# A helical minibinder at the surface of a methyltransferase

The starting design was a 90-residue minibinder, with three helices and a contact loop, directed at a type II methyltransferase from a Candidatus Woesearchaeota archaeon. All structures and binding changes described here were predicted by computation, and none was observed experimentally.

Target sequence: MTIKQSWFVMPYKLKKIRFNGESGFRYPEEFAEKFIKEFTQKGDKILDPFAGFGTTLLAAQKLGRIGVGIEYDQSRCEYIQERIKSPSQIIHGDSLKIADYNLPRFDFSLTSPPYMQSSDKENPLSNYTKPGVYAQYLKDLRKIYSQIKKIMKKNATIVIEVSNTFRAGHPMTPLAFDVARKISKILYFERELIYCVKDGKLKPGIANHSYCLIFKNK

Starting design: MSLEEEYEKEARRILRRMKNEQMFFIVTEEDVRKKAKKVLKNAYKYAKNRFKKYPDFDEKKFEKAWRKARKEFNSYVRELVRDAKKAEKQ

Co-folded model of the target and the binder:
Amino acid sequence: MTIKQSWFVMPYKLKKIRFNGESGFRYPEEFAEKFIKEFTQKGDKILDPFAGFGTTLLAAQKLGRIGVGIEYDQSRCEYIQERIKSPSQIIHGDSLKIADYNLPRFDFSLTSPPYMQSSDKENPLSNYTKPGVYAQYLKDLRKIYSQIKKIMKKNATIVIEVSNTFRAGHPMTPLAFDVARKISKILYFERELIYCVKDGKLKPGIANHSYCLIFKNK
Amino acid sequence: MSLEEEYEKEARRILRRMKNEQMFFIVTEEDVRKKAKKVLKNAYKYAKNRFKKYPDFDEKKFEKAWRKARKEFNSYVRELVRDAKKAEKQ
């Protein structure tokens, strides 16, 4: 094990995205670069099953790796497509159907899944097309990672970046802990690594840290 | 499904996504109202720009569908305001 600390400090600095006024929480490009450098070599294939605006794919490309992403939102896929080059690839699709996309085997996977609070009534893993409950969200995430397991190389590292979440008037949703427990049923949970936001202030509604859950495909 | 129904279905999906992505860690009533206003503005712009790309875009039907779709979001905002008010009293 080359990791000698269970935490690291990094500023939360996002490159500006001009896309229909949309701005969302995502990990910084520097964060993606850190993990890609640590766990991969040039030419390696990297999977992001929840590509979003393509932070992981862009970081992979910059570092001479091959990124493959899945994103349900057509406009976000168009944004990513304009910024990546072959052999990197963005698939307009549903991660619950990842087995249908005839993907290669991957050396590494890095993502932050869409979050769900325990009180939410829409499951983001149904791409907000139907009602759902938190328990089903966790089952769907496990189903996605069961498919991902089959397309990862033996001993490949899989990283899920996630925070616990808060909504006023409700107990904290232990999302990071629930994801760790659920995915541990199908992948070897090697360790946690805590991302601490440099000079981050604890603000109402915003955590100043997140969990990088590190799994192996044994 | 009619064009207006397609617009409404997708507008609801976009609002649900943006509320999920942008309205977590809510603590105060002021924060709820501020974030809700921003989500409505962003979701409207996103949805309209997406549909304007198609040659069959019907702005009148889109505006009607948008008004219907935002009713669900407005109901959610009222729930959040209620929750935030209770939390502030404690």
């Amino acid at each position: 094990m080359t990791i000698k600390q269970s935490w690291f400090v990094m500023p939360y600095k996002l490159k500006k995205i001009r896309f229909n006024g949309e701005s969302g929480f995502r990990y910084p490009e520097e964060f993606a670069e850190k993990f890609i450098k640590e766990f991969t070599q040039k030419g390696d294939k990297i999977l992001d099953p929840f590509a979003g605006f393509g932070t992981t794919l862009l970081a992979a490309q910059k570092l001479g790796r091959i990124g493959v992403g899945i994103e349900y939102d057509q406009s976000r896929c168009e944004y990513i497509q304009e910024r990546i080059k072959s052999p990197s690839q963005i698939i307009h699709g549903d991660s619950l159907k990842i087995a249908d996309y005839n993907l290669p085997r991957f050396d590494f996977s890095l993502t932050s899944p869409p979050y769900m609070q325990s009180s939410d009534k829409e499951n983001p893993l149904s791409n907000y097309t139907k009602p759902g409950v938190y328990a089903q969200y966790l089952k769907d995430l496990r189903k996605i990672y069961s498919q991902i397991k089959k397309i990862m190389k033996k001993n490949a590292t899989i990283v899920i970046e996630v925070s616990n979440t808060f909504r006023a008037g409700h107990p904290m949703t232990p999302l990071a802990f629930d994801v760790a427990r659920k995915i541990s049923k199908i992948l070897y949970f090697e360790r946690e690594l805590i991302y601490c936001v440099k000079d981050g202030k604890l603000k109402p509604g915003i955590a100043n840290h997140s969990y990088c859950l590190i799994f192996k495909n044994k | 499904m009619s064009l207006e129904e397609e617009y409404e279905k997708e507008a609801r999906r976009i609002l649900r996504r943006m509320k999920n992505e942008q309205m977590f860690f809510i603590v105060t009533e002021e924060d709820v109202r501020k974030k809700a206003k921003k989500v409505l503005k962003n979701a409207y712009k996103y949805a309209k720009n997406r549909f304007k790309k198609y040659p069959d875009f019907d702005e009148k039907k889109f505006e009607k569908a948008w008004r219907k779709a935002r009713k669900e979001f407005n109901s959610y905002v009222r729930e959040l305001v209620r929750d935030a008010k209770k939390a502030e009293k404690q």

The binder's first helix lay across target Y128 and the charged residues E22, D73, R76 and E122. The loop after it paired its backbone with target F166 and A168. The second helix met the target's F19–G21 stretch, and the third reached target R167 and H170. Each trial was compared with the baseline, the best design up to that point. All mutations were in the binder.

## 1. R17M/M18H

In the first helix, binder R17 formed salt bridges with target E22 and D73 and rested on Y128, but lay near the like charge of R76. Binder M18 touched target E22. With R17M/M18H included, the binder was predicted to outbind the starting design, and it became the baseline.

M17 lay against target R76 and Y128, while H18 touched target S23 and hydrogen-bonded to the backbone of G21. Binder E21 gained a hydrogen bond to target S23. A neutral chain may suit a site flanked by both charges, although neither mutation was tested alone.

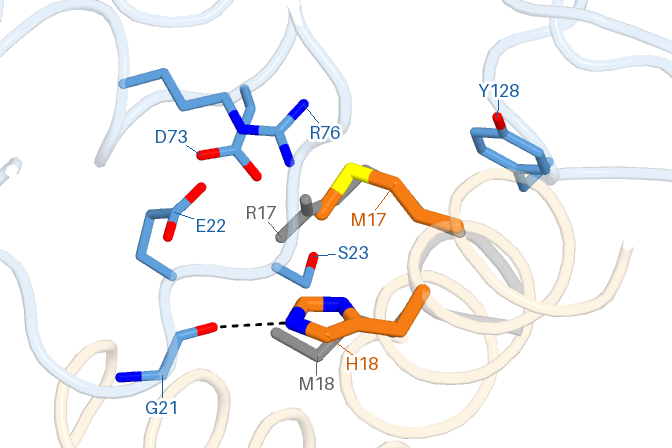
R17M/M18H near target G21, E22, S23, D73, R76 and Y128, with old side chains in gray, new ones in orange and target residues in blue. Only one of the repeated predictions is pictured each time, with dashes for its possible hydrogen bonds; the discussion ignores those that don't recur across predictions.

## 2. E21R

Binder E21, in the first helix, made a salt bridge with target R76 and a hydrogen bond with S23. The predicted effect of E21R was, in short, far worse binding.

R21 still touched target R76, but both polar bonds were gone. Replacing an attraction with neighboring positive charges probably accounted for much of the loss.

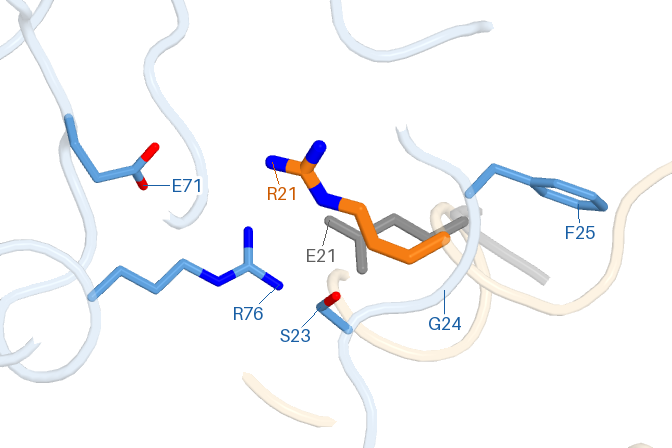
E21R beside target S23, F25 and R76.

## 3. R16A

Binder R16, also in the first helix, lay along target E122 and Y128 and hydrogen-bonded to the Y128 backbone. The binder bearing R16A was predicted to engage the target less tightly than the baseline did.

Alanine kept only a contact with target Y128. The long arginine had apparently supplied both contact surface and a hydrogen-bond donor, which a methyl group could not replace.

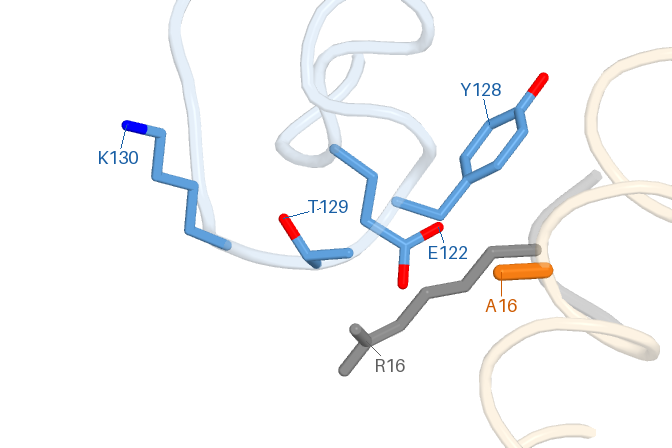
R16A with target E122, Y128 and K130.

## 4. M17Y/N42H

Binder M17 rested against target R76 and Y128, and binder N42, in the second helix, touched target G21. Carrying M17Y/N42H, the design was expected to fall far short of the baseline.

Both new residues kept those contacts, and Y17 added a hydrogen bond to target R76. However, binder H18 and E21 lost their hydrogen bonds to target G21 and S23. A bulkier ring at either position may have disturbed these neighbors.

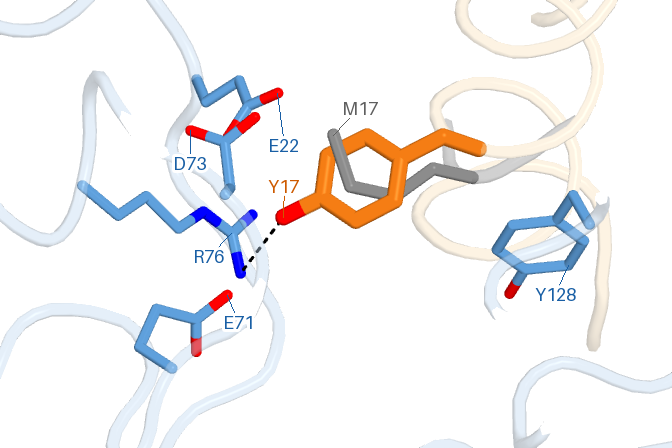
M17Y among target E22, D73, R76 and Y128.

## 5. K45R

Binder K45, in the second helix, only grazed target N20 and G21. In a word, the prediction for K45R was neutral, and the baseline stood.

R45 lay against target N20 and hydrogen-bonded to it. Such a bond, at what seemed a peripheral position, may offer little beyond the bonds to water that it replaces.

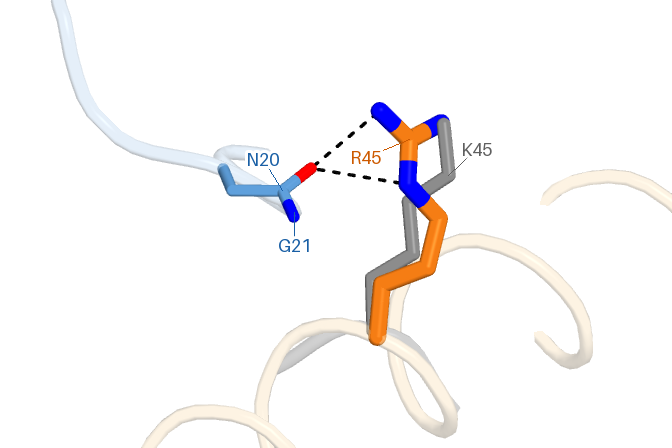
K45R next to target N20 and G21.

## 6. M17E

This mutation placed an acid where binder M17 met target R76 and Y128. The binder bearing M17E was modelled as holding the target far less tightly than the baseline did.

E17 formed a salt bridge with target R76 but also approached the negative D73. Binder Y46 and R50 lost hydrogen bonds to target R76 and Q74, respectively. Like the original arginine, glutamate attracted one charged neighbor while opposing another, and here the cost evidently outweighed the gain.

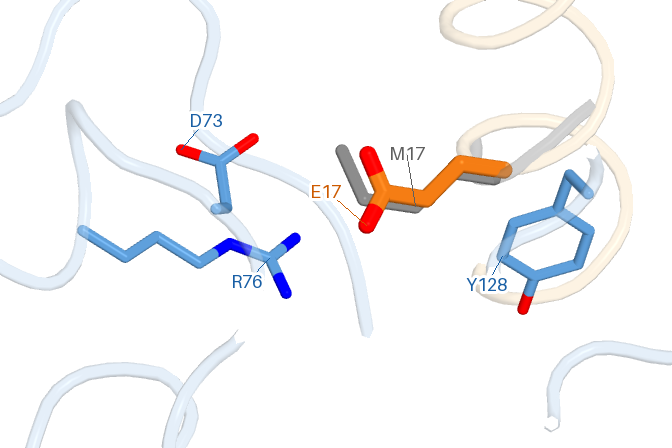
M17E with target D73, R76 and Y128.

## 7. I26E/V27Y

In the binder's loop, I26 touched target P204 and shared a backbone hydrogen bond with A168, while V27 contacted target F166. With I26E/V27Y in place, predicted binding tracked the baseline closely, and the pair was not kept.

E26 made only glancing contacts, and binder F25 lost its backbone bond to target F166. Y27 reached both F166 and P204 on the target, so its larger surface may have offset these losses.

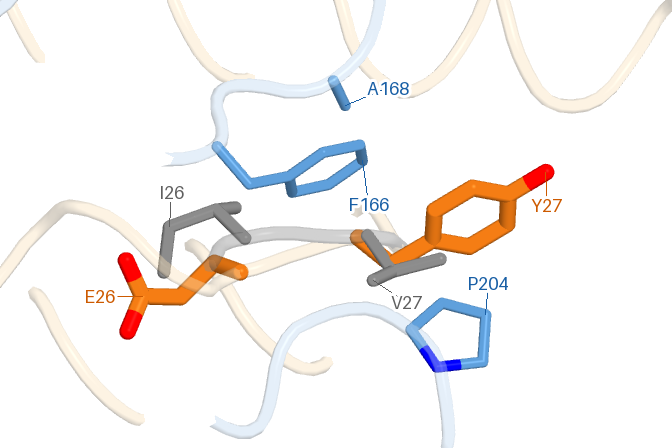
I26E/V27Y near target F166, A168 and P204.

## 8. E21W

Tryptophan replaced binder E21, the polar partner of target S23 and R76. The computed verdict on E21W was, in a word, worse.

W21 leaned on target R76 without the salt bridge or hydrogen bond. Aromatic rings can associate favorably with arginine, but this one seemed a poor substitute for a carboxylate.

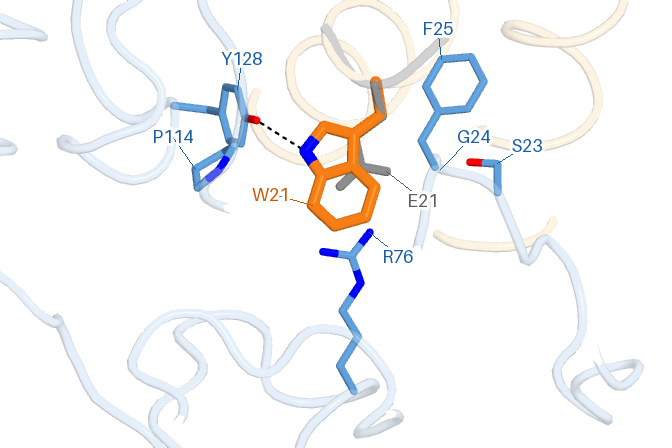
W21 and the glutamate it replaced in E21W, near target S23, F25 and R76.

## 9. R13F/Y46A

Binder R13, in the first helix, touched target Y72 and formed a salt bridge with D73. Binder Y46, in the second, contacted target F19, G21, D73 and S75 and hydrogen-bonded to D73 and R76. The binder bearing R13F/Y46A had a lower predicted affinity than the baseline.

F13 lay against target Y72, D73 and Y128, whereas A46 scarcely reached the target. Binder R50 acquired salt bridges with target E22 and D73, but these apparently did not make up for the lost interactions. Either mutation could have contributed.

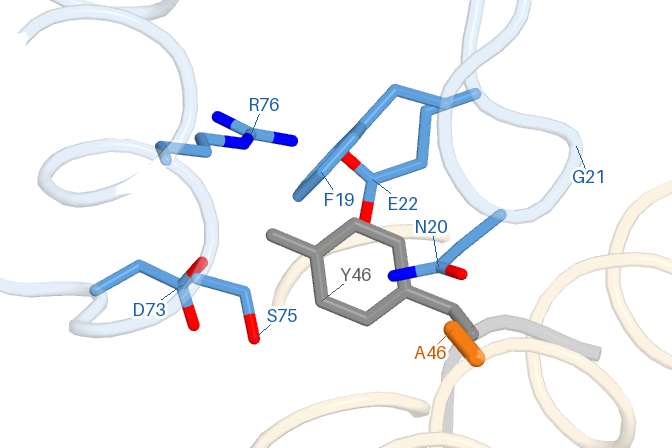
Y46A with target F19, G21, D73, S75 and R76.

## 10. Y46R

Here only binder Y46 changed, giving up the ring that spanned target F19 to S75 and the hydroxyl that served D73 and R76. With Y46R included, the design was predicted to underperform the baseline.

R46 touched target N20 and formed salt bridges with E22 and D73, but came close to the positive R76. Binder H18 and E21 again lost hydrogen bonds. Tyrosine probably fitted better because it offers a broad surface and an uncharged group that can both donate and accept hydrogen bonds.

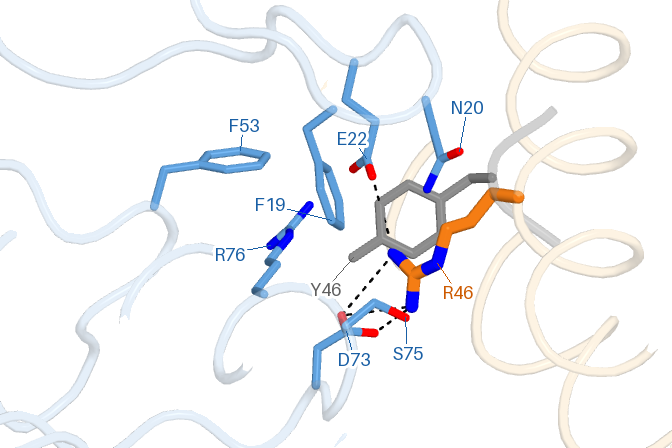
Y46R among target F19, N20, E22, D73 and R76.

## 11. I26Y/A84V

Binder I26 contacted target P204 and the backbone of A168, while binder A84, in the third helix, just brushed target A168. Summed up, the prediction for I26Y/A84V was weaker binding.

Y26 only skimmed target R167, and V84 remained marginal. The loop lost its backbone bonds to target F166 and A168, as in trial 7, but this time no other loop residue covered P204. That may explain the difference, though A84V was not tested separately.

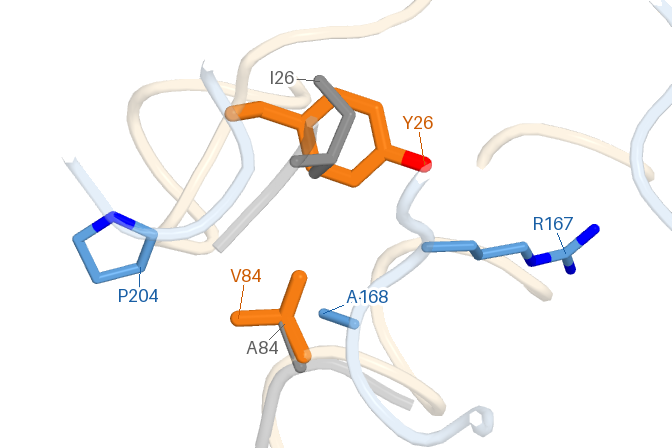
I26Y/A84V near target R167, A168 and P204.

## 12. M17E/D31N/L80D

Binder M17 touched target R76 and Y128, binder D31 in the second helix met target P204, and binder L80 in the third lay on target R167. The binder bearing M17E/D31N/L80D was expected to engage the target much more weakly than the baseline did.

E17 again paired with target R76 while crowding the like charge of D73. N31 largely withdrew from target P204, and D80 formed a salt bridge with target R167. Since M17E alone had caused a large predicted loss, little could be inferred about its companions.

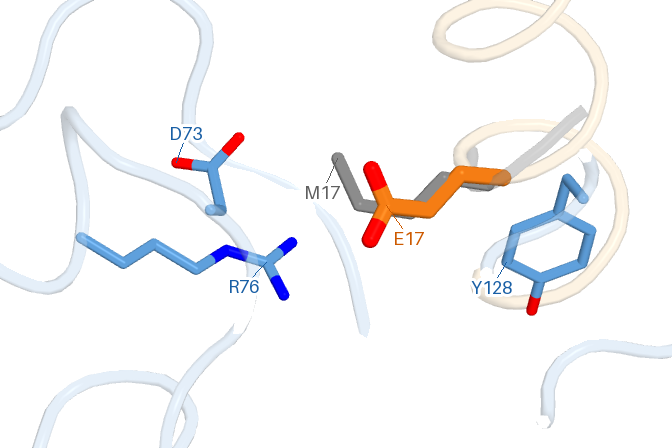
M17E beside target D73, R76 and Y128.

## 13. E21D/E79V

Binder E21 linked target S23 and R76, whereas binder E79, in the third helix, had no persistent target contact. With E21D/E79V present, computed binding fell below the baseline.

D21 kept the salt bridge and touched target G24, but lost the bond to S23. V79 made no lasting contact. The result suggested that glutamate's reach mattered as well as its charge, although an effect of E79V could not be excluded.

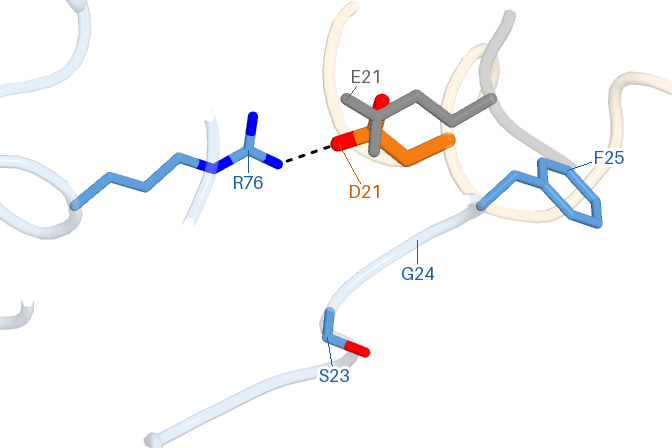
E21D with target S23, G24 and R76.

## 14. N20Q

In the baseline, binder N20 in the first helix rested on target Y128. In a word, the prediction for N20Q was better, and the mutation joined the baseline.

Q20 kept that contact, reached target D120 and hydrogen-bonded to the backbone of target Y115. The extra methylene probably brought the amide within easier reach of polar partners without adding charge.

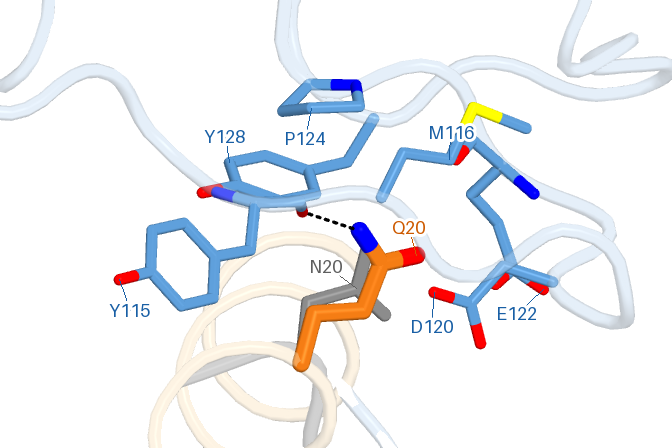
N20Q among target Y115, D120, E122 and Y128.

## 15. F24M/N42T/L80Y

Binder F24, in the loop, lay against target Y115 and T165. Binder N42 touched target G21, and binder L80 touched target R167. The binder bearing F24M/N42T/L80Y was predicted to engage the target more tightly than the baseline did, and all three mutations were kept.

M24 retained the old contacts, reached target F25 and made a backbone hydrogen bond with F166. T42 and Y80 kept their predecessors' partners. Binder K19 gained a salt bridge with target D120, and binder Q20 switched its hydrogen bonding from target Y115 to E122. The flexible methionine may have helped the loop settle, but no mutation could be credited individually.

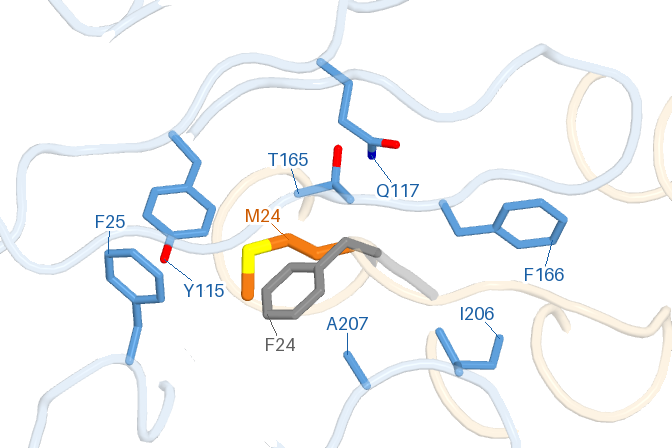
F24M near target F25, Y115, T165 and F166.

## The best design and what the target favors

The best design combined R17M/M18H/N20Q/F24M/N42T/L80Y. Its interface was modelled with confidence, and its predicted binding was far better than that of the starting design.

Final design: MSLEEEYEKEARRILRMHKQEQMMFIVTEEDVRKKAKKVLKTAYKYAKNRFKKYPDFDEKKFEKAWRKARKEFNSYVREYVRDAKKAEKQ

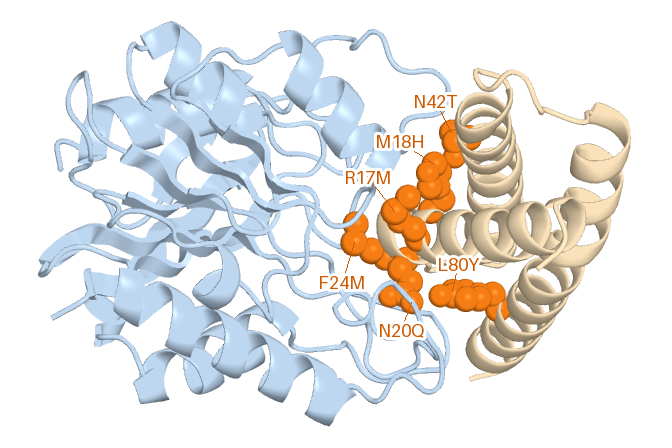
The final complex, with the target in pale blue, the binder in pale orange and the side chains that differ from the start as orange spheres.

Around target D73, R76 and Y128, the predictions favored a neutral, flexible methionine at binder position 17, a full-length glutamate at 21 to join target R76 and S23, and a tyrosine at 46 for surface contact and hydrogen bonding. Toward target D120 and E122, they favored long polar side chains, with arginine at binder position 16 and glutamine at 20. In the loop, the best design used hydrophobic residues at 24–27 and backbone pairing with target F166 and A168. Its histidine at 18, threonine at 42 and tyrosine at 80 were supported only in combination.

The predictions argued against an acid at binder position 17, arginine at 21 or 46, tryptophan at 21 and alanine at 16. On this surface of closely spaced opposite charges, a new salt bridge was a poor bargain when it also brought like charges together.